Client: My target is a GNAT family protein from the Terrabacteria group. The site spans an acidic helical stretch and neighbouring strands and loops.

The target sequence is: MEQFKNMKIETLSQHNAEAIANDWHYEGVYSFYDMTEDPEDFEEIISPDLRGDRYFQVVNDDELTGYFCIEPLSARKAEIGLGLKPNLTGQGLGLSFLKLIEHFVLQHQKYQTLVLSVVAFNERAIKVYIKAGYVKVGTEMVASNNSEYEFILMEKNVSRQVDEMNH

The starting minibinder, 77 residues long, is: MVFRSLNMDKKEAKEYLDEVVEEYAGKITSPKDKKKYYNDFMEYVKKYKDEEVARYARRALPRLRKALGLPKKRRRF

Consultant: All the structures and binding effects here are predicted, not measured. Each mutant is compared with the parent sequence, the best design so far.

Client: The first mutant has Y to L at position 38 and K to F at position 46, both in helix 2. The tyrosine hydrogen-bonds to target E40, and the lysine forms a salt bridge with target E37. What happens?

Consultant: Predicted binding is greatly reduced, and no reliable pose emerges. Neither hydrophobic replacement can make those polar contacts, which may explain it.

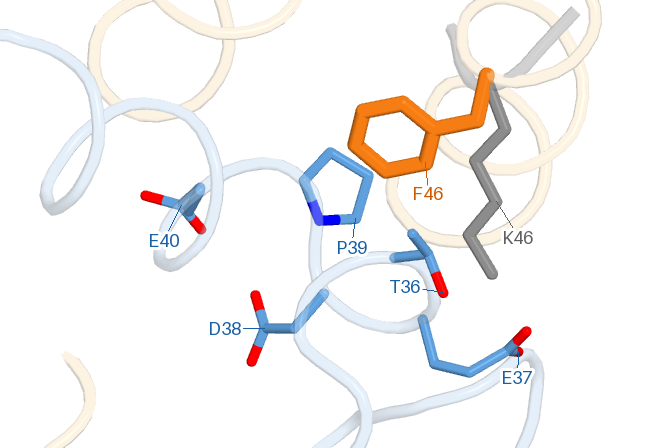
K to F at position 46, overlaid on the parent pose, with the old side chain gray, the new orange, and target residues including E37 and P39 blue. Only one of the repeated predictions is pictured each time, with dashes for its possible hydrogen bonds; a bond that most other predictions lack is treated as absent in the text.

Client: What about Y to K at position 38 with E to L at position 43? That helix 2 glutamate only grazes target N145 and N146.

Consultant: This is a poorer predicted binder. The lysine hardly reaches target E40 and the leucine only brushes target N146, so apparently nothing replaces the tyrosine's hydrogen bond.

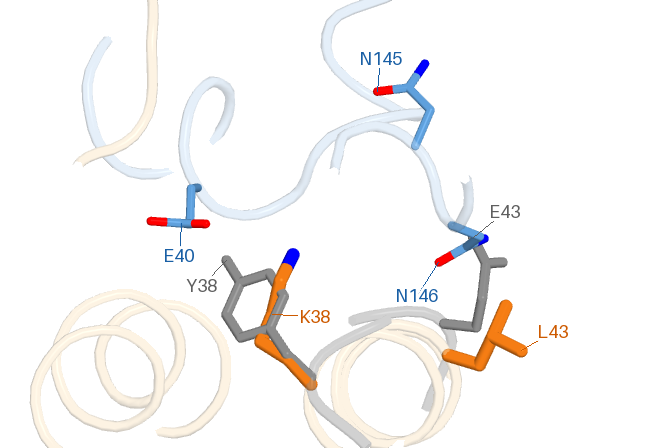
Y to K at position 38 and E to L at position 43, near target E40, N145 and N146.

Client: And E to A at position 43 with R to K at position 58? This helix 3 arginine lies against target P39 and F42 and pairs with target E43.

Consultant: The modelled interaction gets weaker. The binder shifts, and the lysine touches target E43 without a salt bridge, suggesting that arginine's reach matters, though the alanine may contribute.

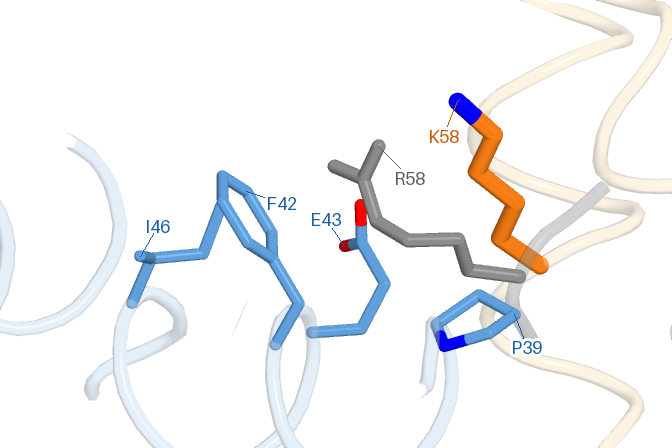
R to K at position 58, near target P39, F42 and E43.

Client: Next is R to I at position 65, in helix 3, with K to Y at position 73, in the tail loop. The arginine pairs with target E40, the lysine with target D38 and D41.

Consultant: The combination is predicted to be strongly deleterious, leaving no dependable pose. Removing two positive charges at once from this acidic patch is a plausible cause.

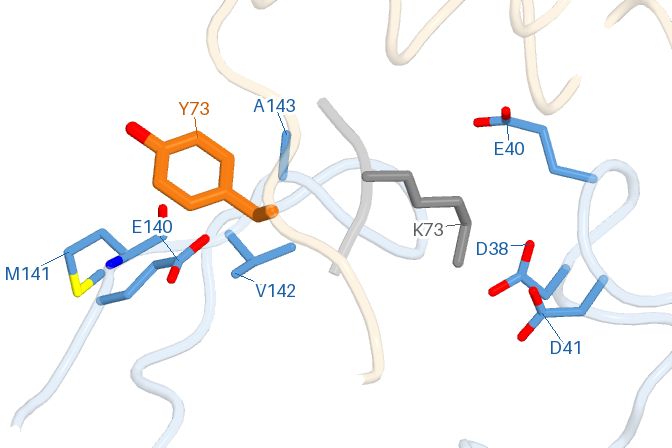
K to Y at position 73, overlaid on the parent pose near target D38, E40 and D41.

Client: How about M to S at position 42, in helix 2, and P to A at position 62, in helix 3? The originals rest on target P39 and E40, respectively.

Consultant: That makes a much poorer predicted binder. The serine has no stable contact, the alanine moves to target L50, and binder K46 and R58 lose contacts. In this parent, the pair seems to unseat the helices.

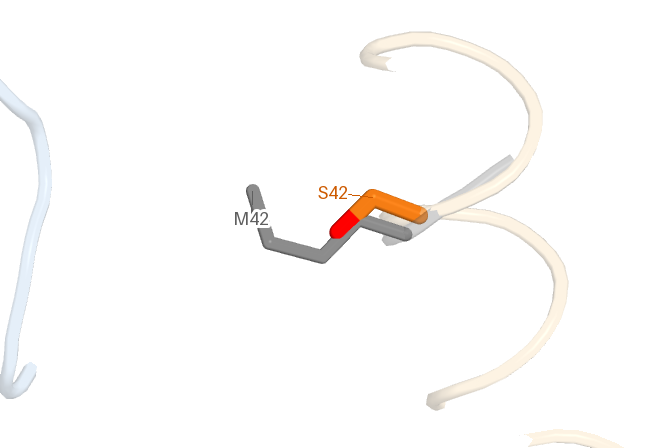
M to S at position 42, with the parent overlaid on the mutant's pose.

Client: And Y to F at position 38 with L to V at position 61, where leucine touches target P39 and E40?

Consultant: Predicted binding is essentially unchanged. The valine still touches target E40, and the phenylalanine meets target A143, perhaps offsetting the lost hydrogen bond.

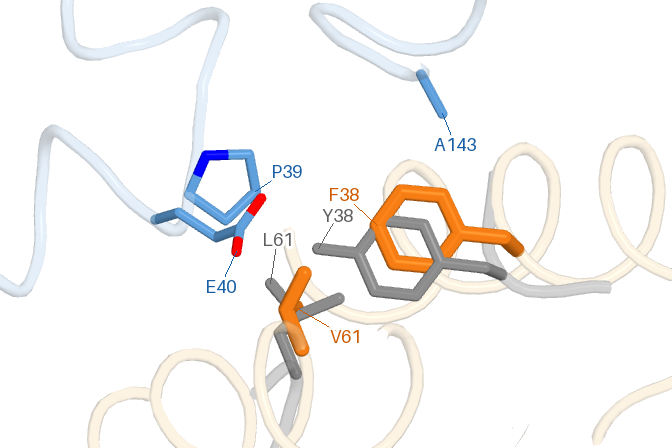
L to V at position 61 and Y to F at position 38, near target P39, E40 and A143.

Client: What of E to Q at position 51 with R to K at position 59, both in helix 3? The glutamate has no lasting contact, while the arginine engages target E43, S47, D49 and L50.

Consultant: The modelled interaction gets much weaker. The glutamine stays unengaged, and the lysine merely touches target E43. Charge alone probably cannot replace arginine's network of salt bridges and hydrogen bonding.

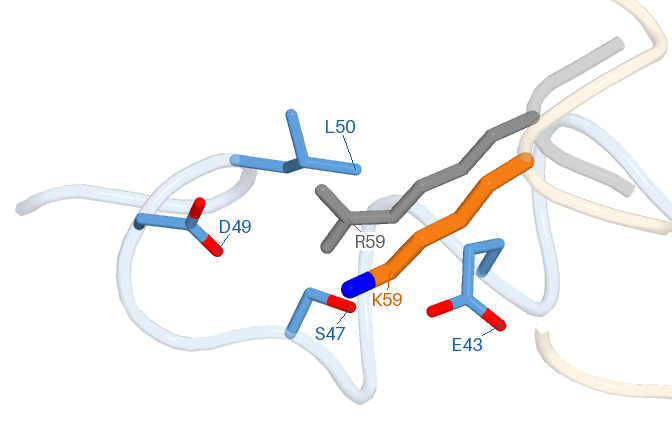
R to K at position 59, near target E43, S47, D49 and L50.

Client: Suppose those two loosely engaged glutamates change, E to P at position 43 and E to K at position 51?

Consultant: The pair is predicted to be neutral. The proline rests on target N146 and the lysine finds no partner, so both positions look peripheral.

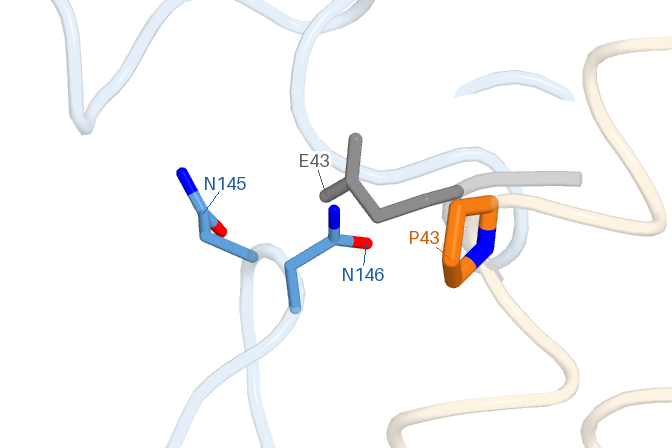
E to P at position 43, near target N145 and N146.

Client: And K to R at position 73 with R to H at position 75? Binder R75 forms salt bridges with target E44 and E71.

Consultant: Predicted binding is about unchanged. The histidine only touches target D41, but the new arginine engages target D38, V142 and S144, possibly compensating.

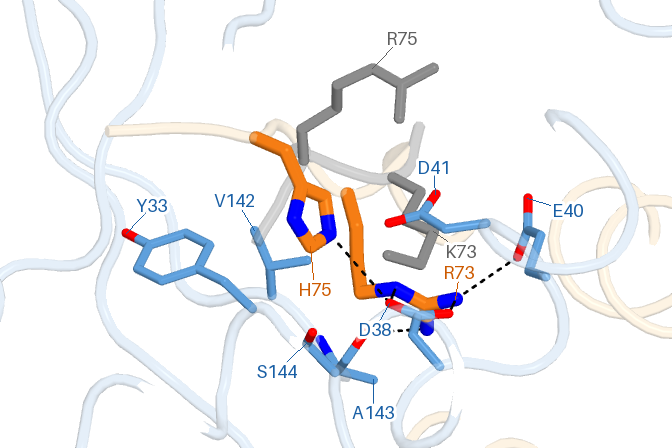
R to H at position 75 and K to R at position 73, overlaid in the mutant's pose near target D38, D41 and S144.

Client: What about R to G at position 59 with P to D at position 62? The arginine bridges target E43 and D49, and the proline touches target E40.

Consultant: Predicted binding is reduced, so the starting design remains the parent sequence. The pose moves, the glycine holds nothing, and the aspartate lies near target E40. Lost salt bridges and charge repulsion could both contribute.

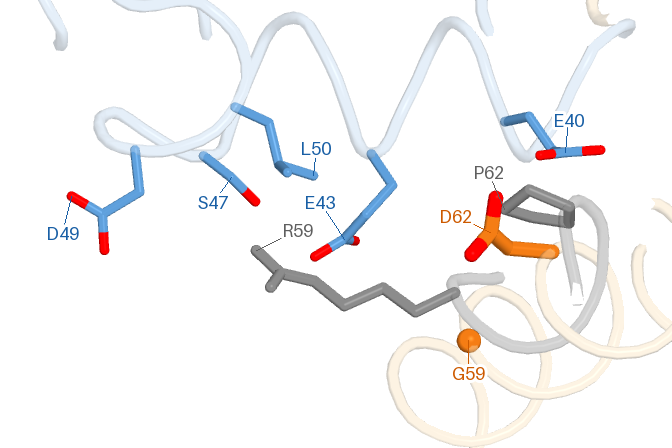
R to G at position 59 and P to D at position 62, near target E40, E43 and D49.

Client: And R to K at position 75 with K to V at position 35, where a helix 2 lysine pairs with target E148?

Consultant: Predicted binding is improved, and this becomes the parent sequence. In a shifted pose, the valine sits against target A143 and E148, while the new lysine reaches target F32, Y33, D38 and N145. Either the packing or the rearranged tail could be responsible.

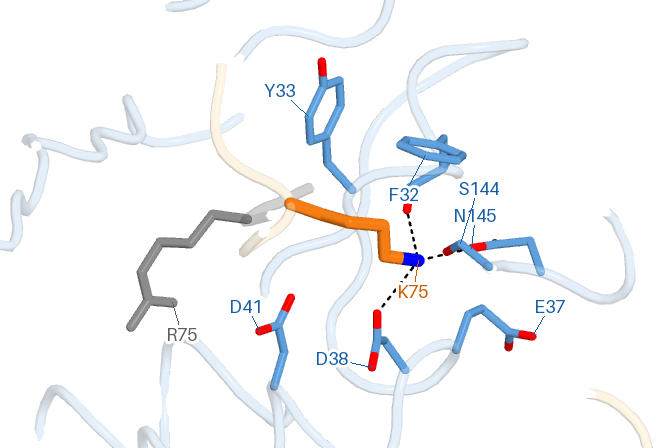
R to K at position 75, with the parent overlaid on the mutant's pose near target F32, Y33, D38 and N145.

Client: How about R to S at position 55 with P to A at position 62? These helix 3 residues lean on target E43 and E40, respectively.

Consultant: This is a better predicted binder, and both replacements carry forward. The serine hydrogen-bonds to target E43, and the alanine still touches target E40. Alanine may suit the helix better than proline, but its earlier showing suggests that any benefit depends on context.

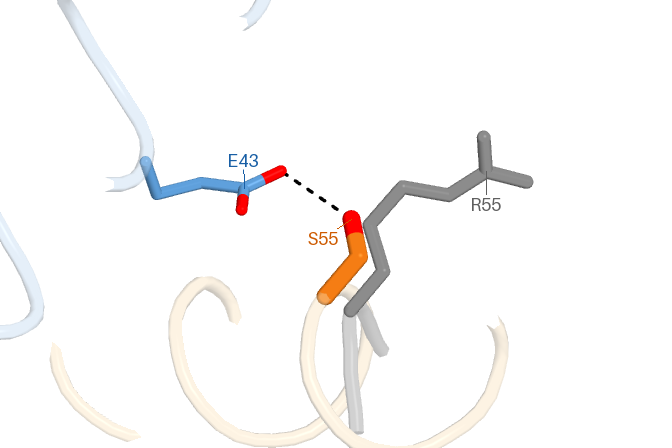
R to S at position 55, near target E43.

Client: Next is S to R at position 55 with N to H at position 39. That helix 2 asparagine hydrogen-bonds to the backbone of target S144 and S147.

Consultant: The modelled interaction gets weaker, although the arginine pairs with target E43. The histidine bonds to the backbone of target A143 instead, and binder V35 and Y38 lose some packing, so its ring may fit this stretch less well.

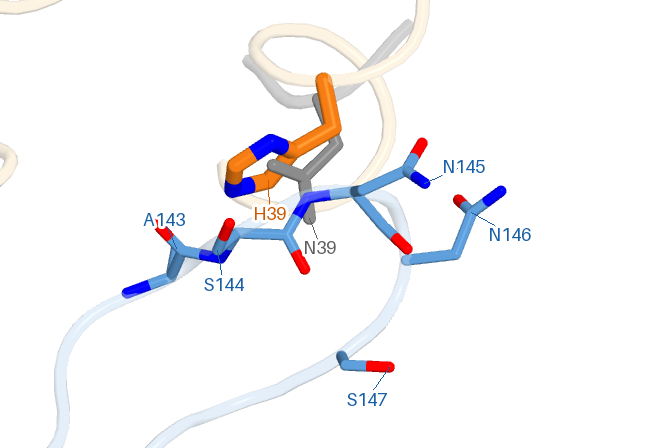
N to H at position 39, near target A143, S144 and S147.

Client: And E to Q at position 43, beside target N146, with K to R at position 75? The lysine now pairs with target D41 and E44.

Consultant: These replacements are predicted to be neutral. The glutamine settles against target N146, and the arginine keeps the bonds to target D41 and Y55, which apparently suffices.

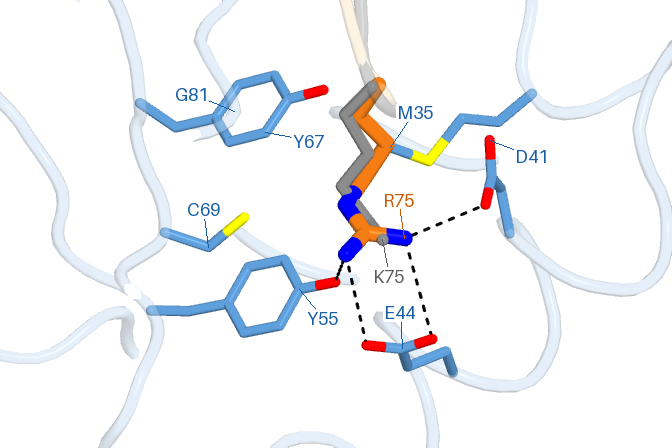
K to R at position 75, near target M35, D41, E44 and Y55.

Client: What of M to D at position 42, on target P39, with K to H at position 72, where a tail lysine pairs with target E44?

Consultant: Predicted binding is sharply reduced, with no trustworthy pose. Adding an acid while removing a positive charge probably suits this acidic surface poorly.

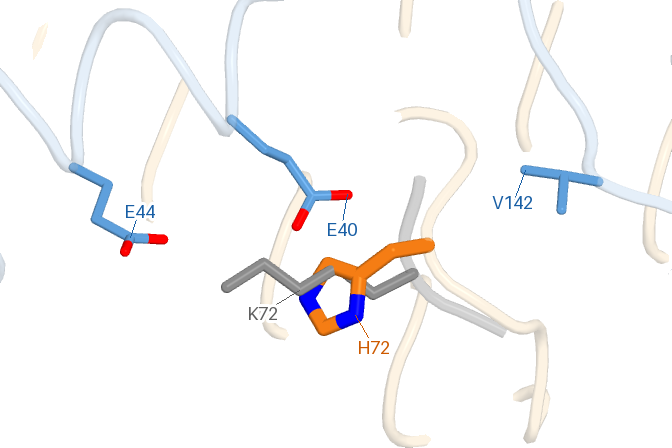
K to H at position 72, overlaid on the parent pose near target E40, E44 and V142.

Client: And N to M at position 39 with R to Y at position 76? This tail arginine touches target Y33 and pairs with target D41.

Consultant: The modelled interaction stays about the same. The methionine lies against target A143, N146 and S147, and the tyrosine against target L82. New packing may balance the lost polar contacts.

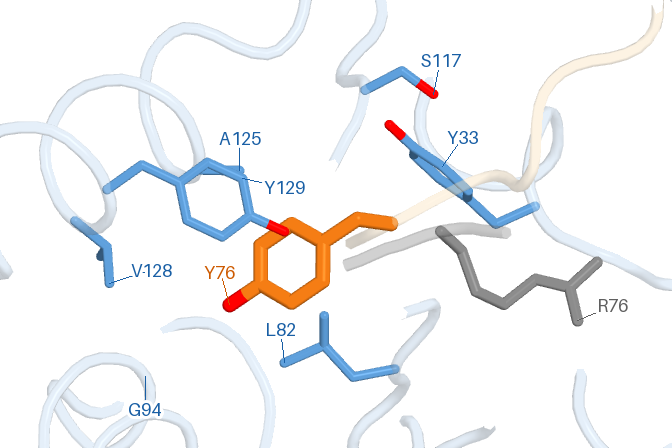
R to Y at position 76, near target Y33, L82 and Y129.

Client: How about M to S at position 42 with K to Y at position 73? The methionine touches target P39, and the lysine now engages target F32, D38, S144 and F151.

Consultant: The pair is predicted to be beneficial and joins the parent sequence. The serine only skims target P39, while the tyrosine nestles against target S117, V142 and L153 and hydrogen-bonds to target E140. Both replacements appear earlier in much poorer predicted binders, so context seems decisive. Here binder R65 remains and binder K72 takes up target D38 and D41, perhaps freeing position 73 for packing.

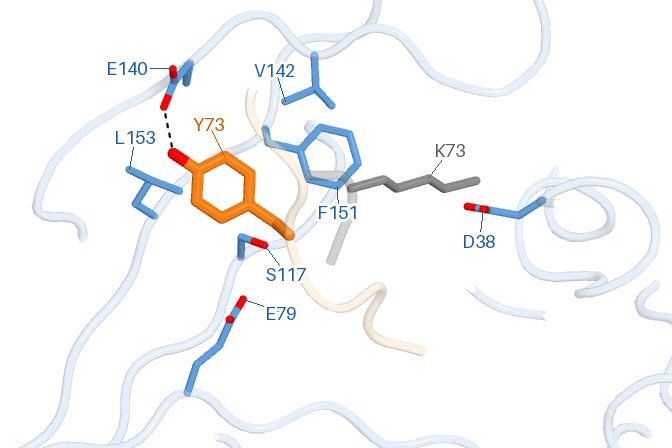
K to Y at position 73, near target S117, E140, V142 and L153.

Client: And E to D at position 51 with A to K at position 62? The glutamate sits near target E43, the alanine on target E40.

Consultant: Predicted binding is practically unchanged. The aspartate is unengaged, and the lysine touches target E40 without a salt bridge, so it probably adds little.

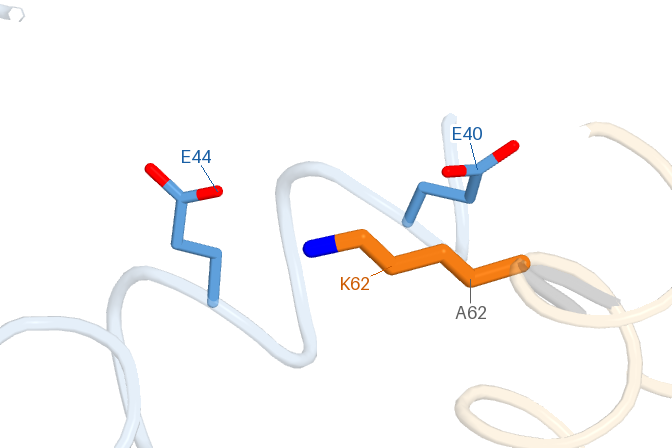
A to K at position 62, near target E40 and E44.

Client: Which design is best overall?

Consultant: The current parent sequence, carrying V35, S42, S55, A62, Y73 and K75. It is a far better predicted binder than the start, with a confidently modelled interface.

Its sequence is: MVFRSLNMDKKEAKEYLDEVVEEYAGKITSPKDKVKYYNDFSEYVKKYKDEEVASYARRALARLRKALGLPKYRKRF

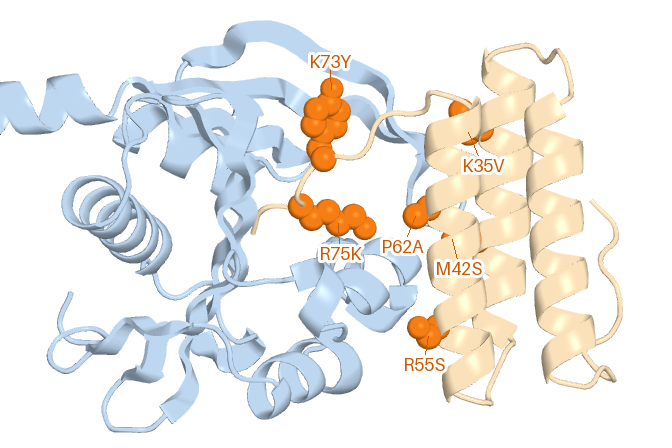
The whole final complex, with the target pale blue, the binder pale orange, and side chains that differ from the start as orange spheres.

Client: So what does this target want from a binder?

Consultant: The predictions favor positive side chains along the acidic helical stretch. Binder R58 and R59 engage target E43 and its neighbours, and lysine seems a poor substitute at either. Binder K46 and R65 pair with target E37 and E40, while a basic tail at positions 72, 74, 75 and 76 meets further acids.

They also favor an aromatic ring at binder position 38 and, in combination, valine at 35 against target A143, serine at 55 bonding to target E43, and tyrosine at 73 against the target's strands. Since replacements come in pairs, individual credit remains an inference. Binder positions 43 and 51 look tolerant. Avoid acids at binder positions 42 and 62, and avoid stripping away salt bridges unless other contacts can take over.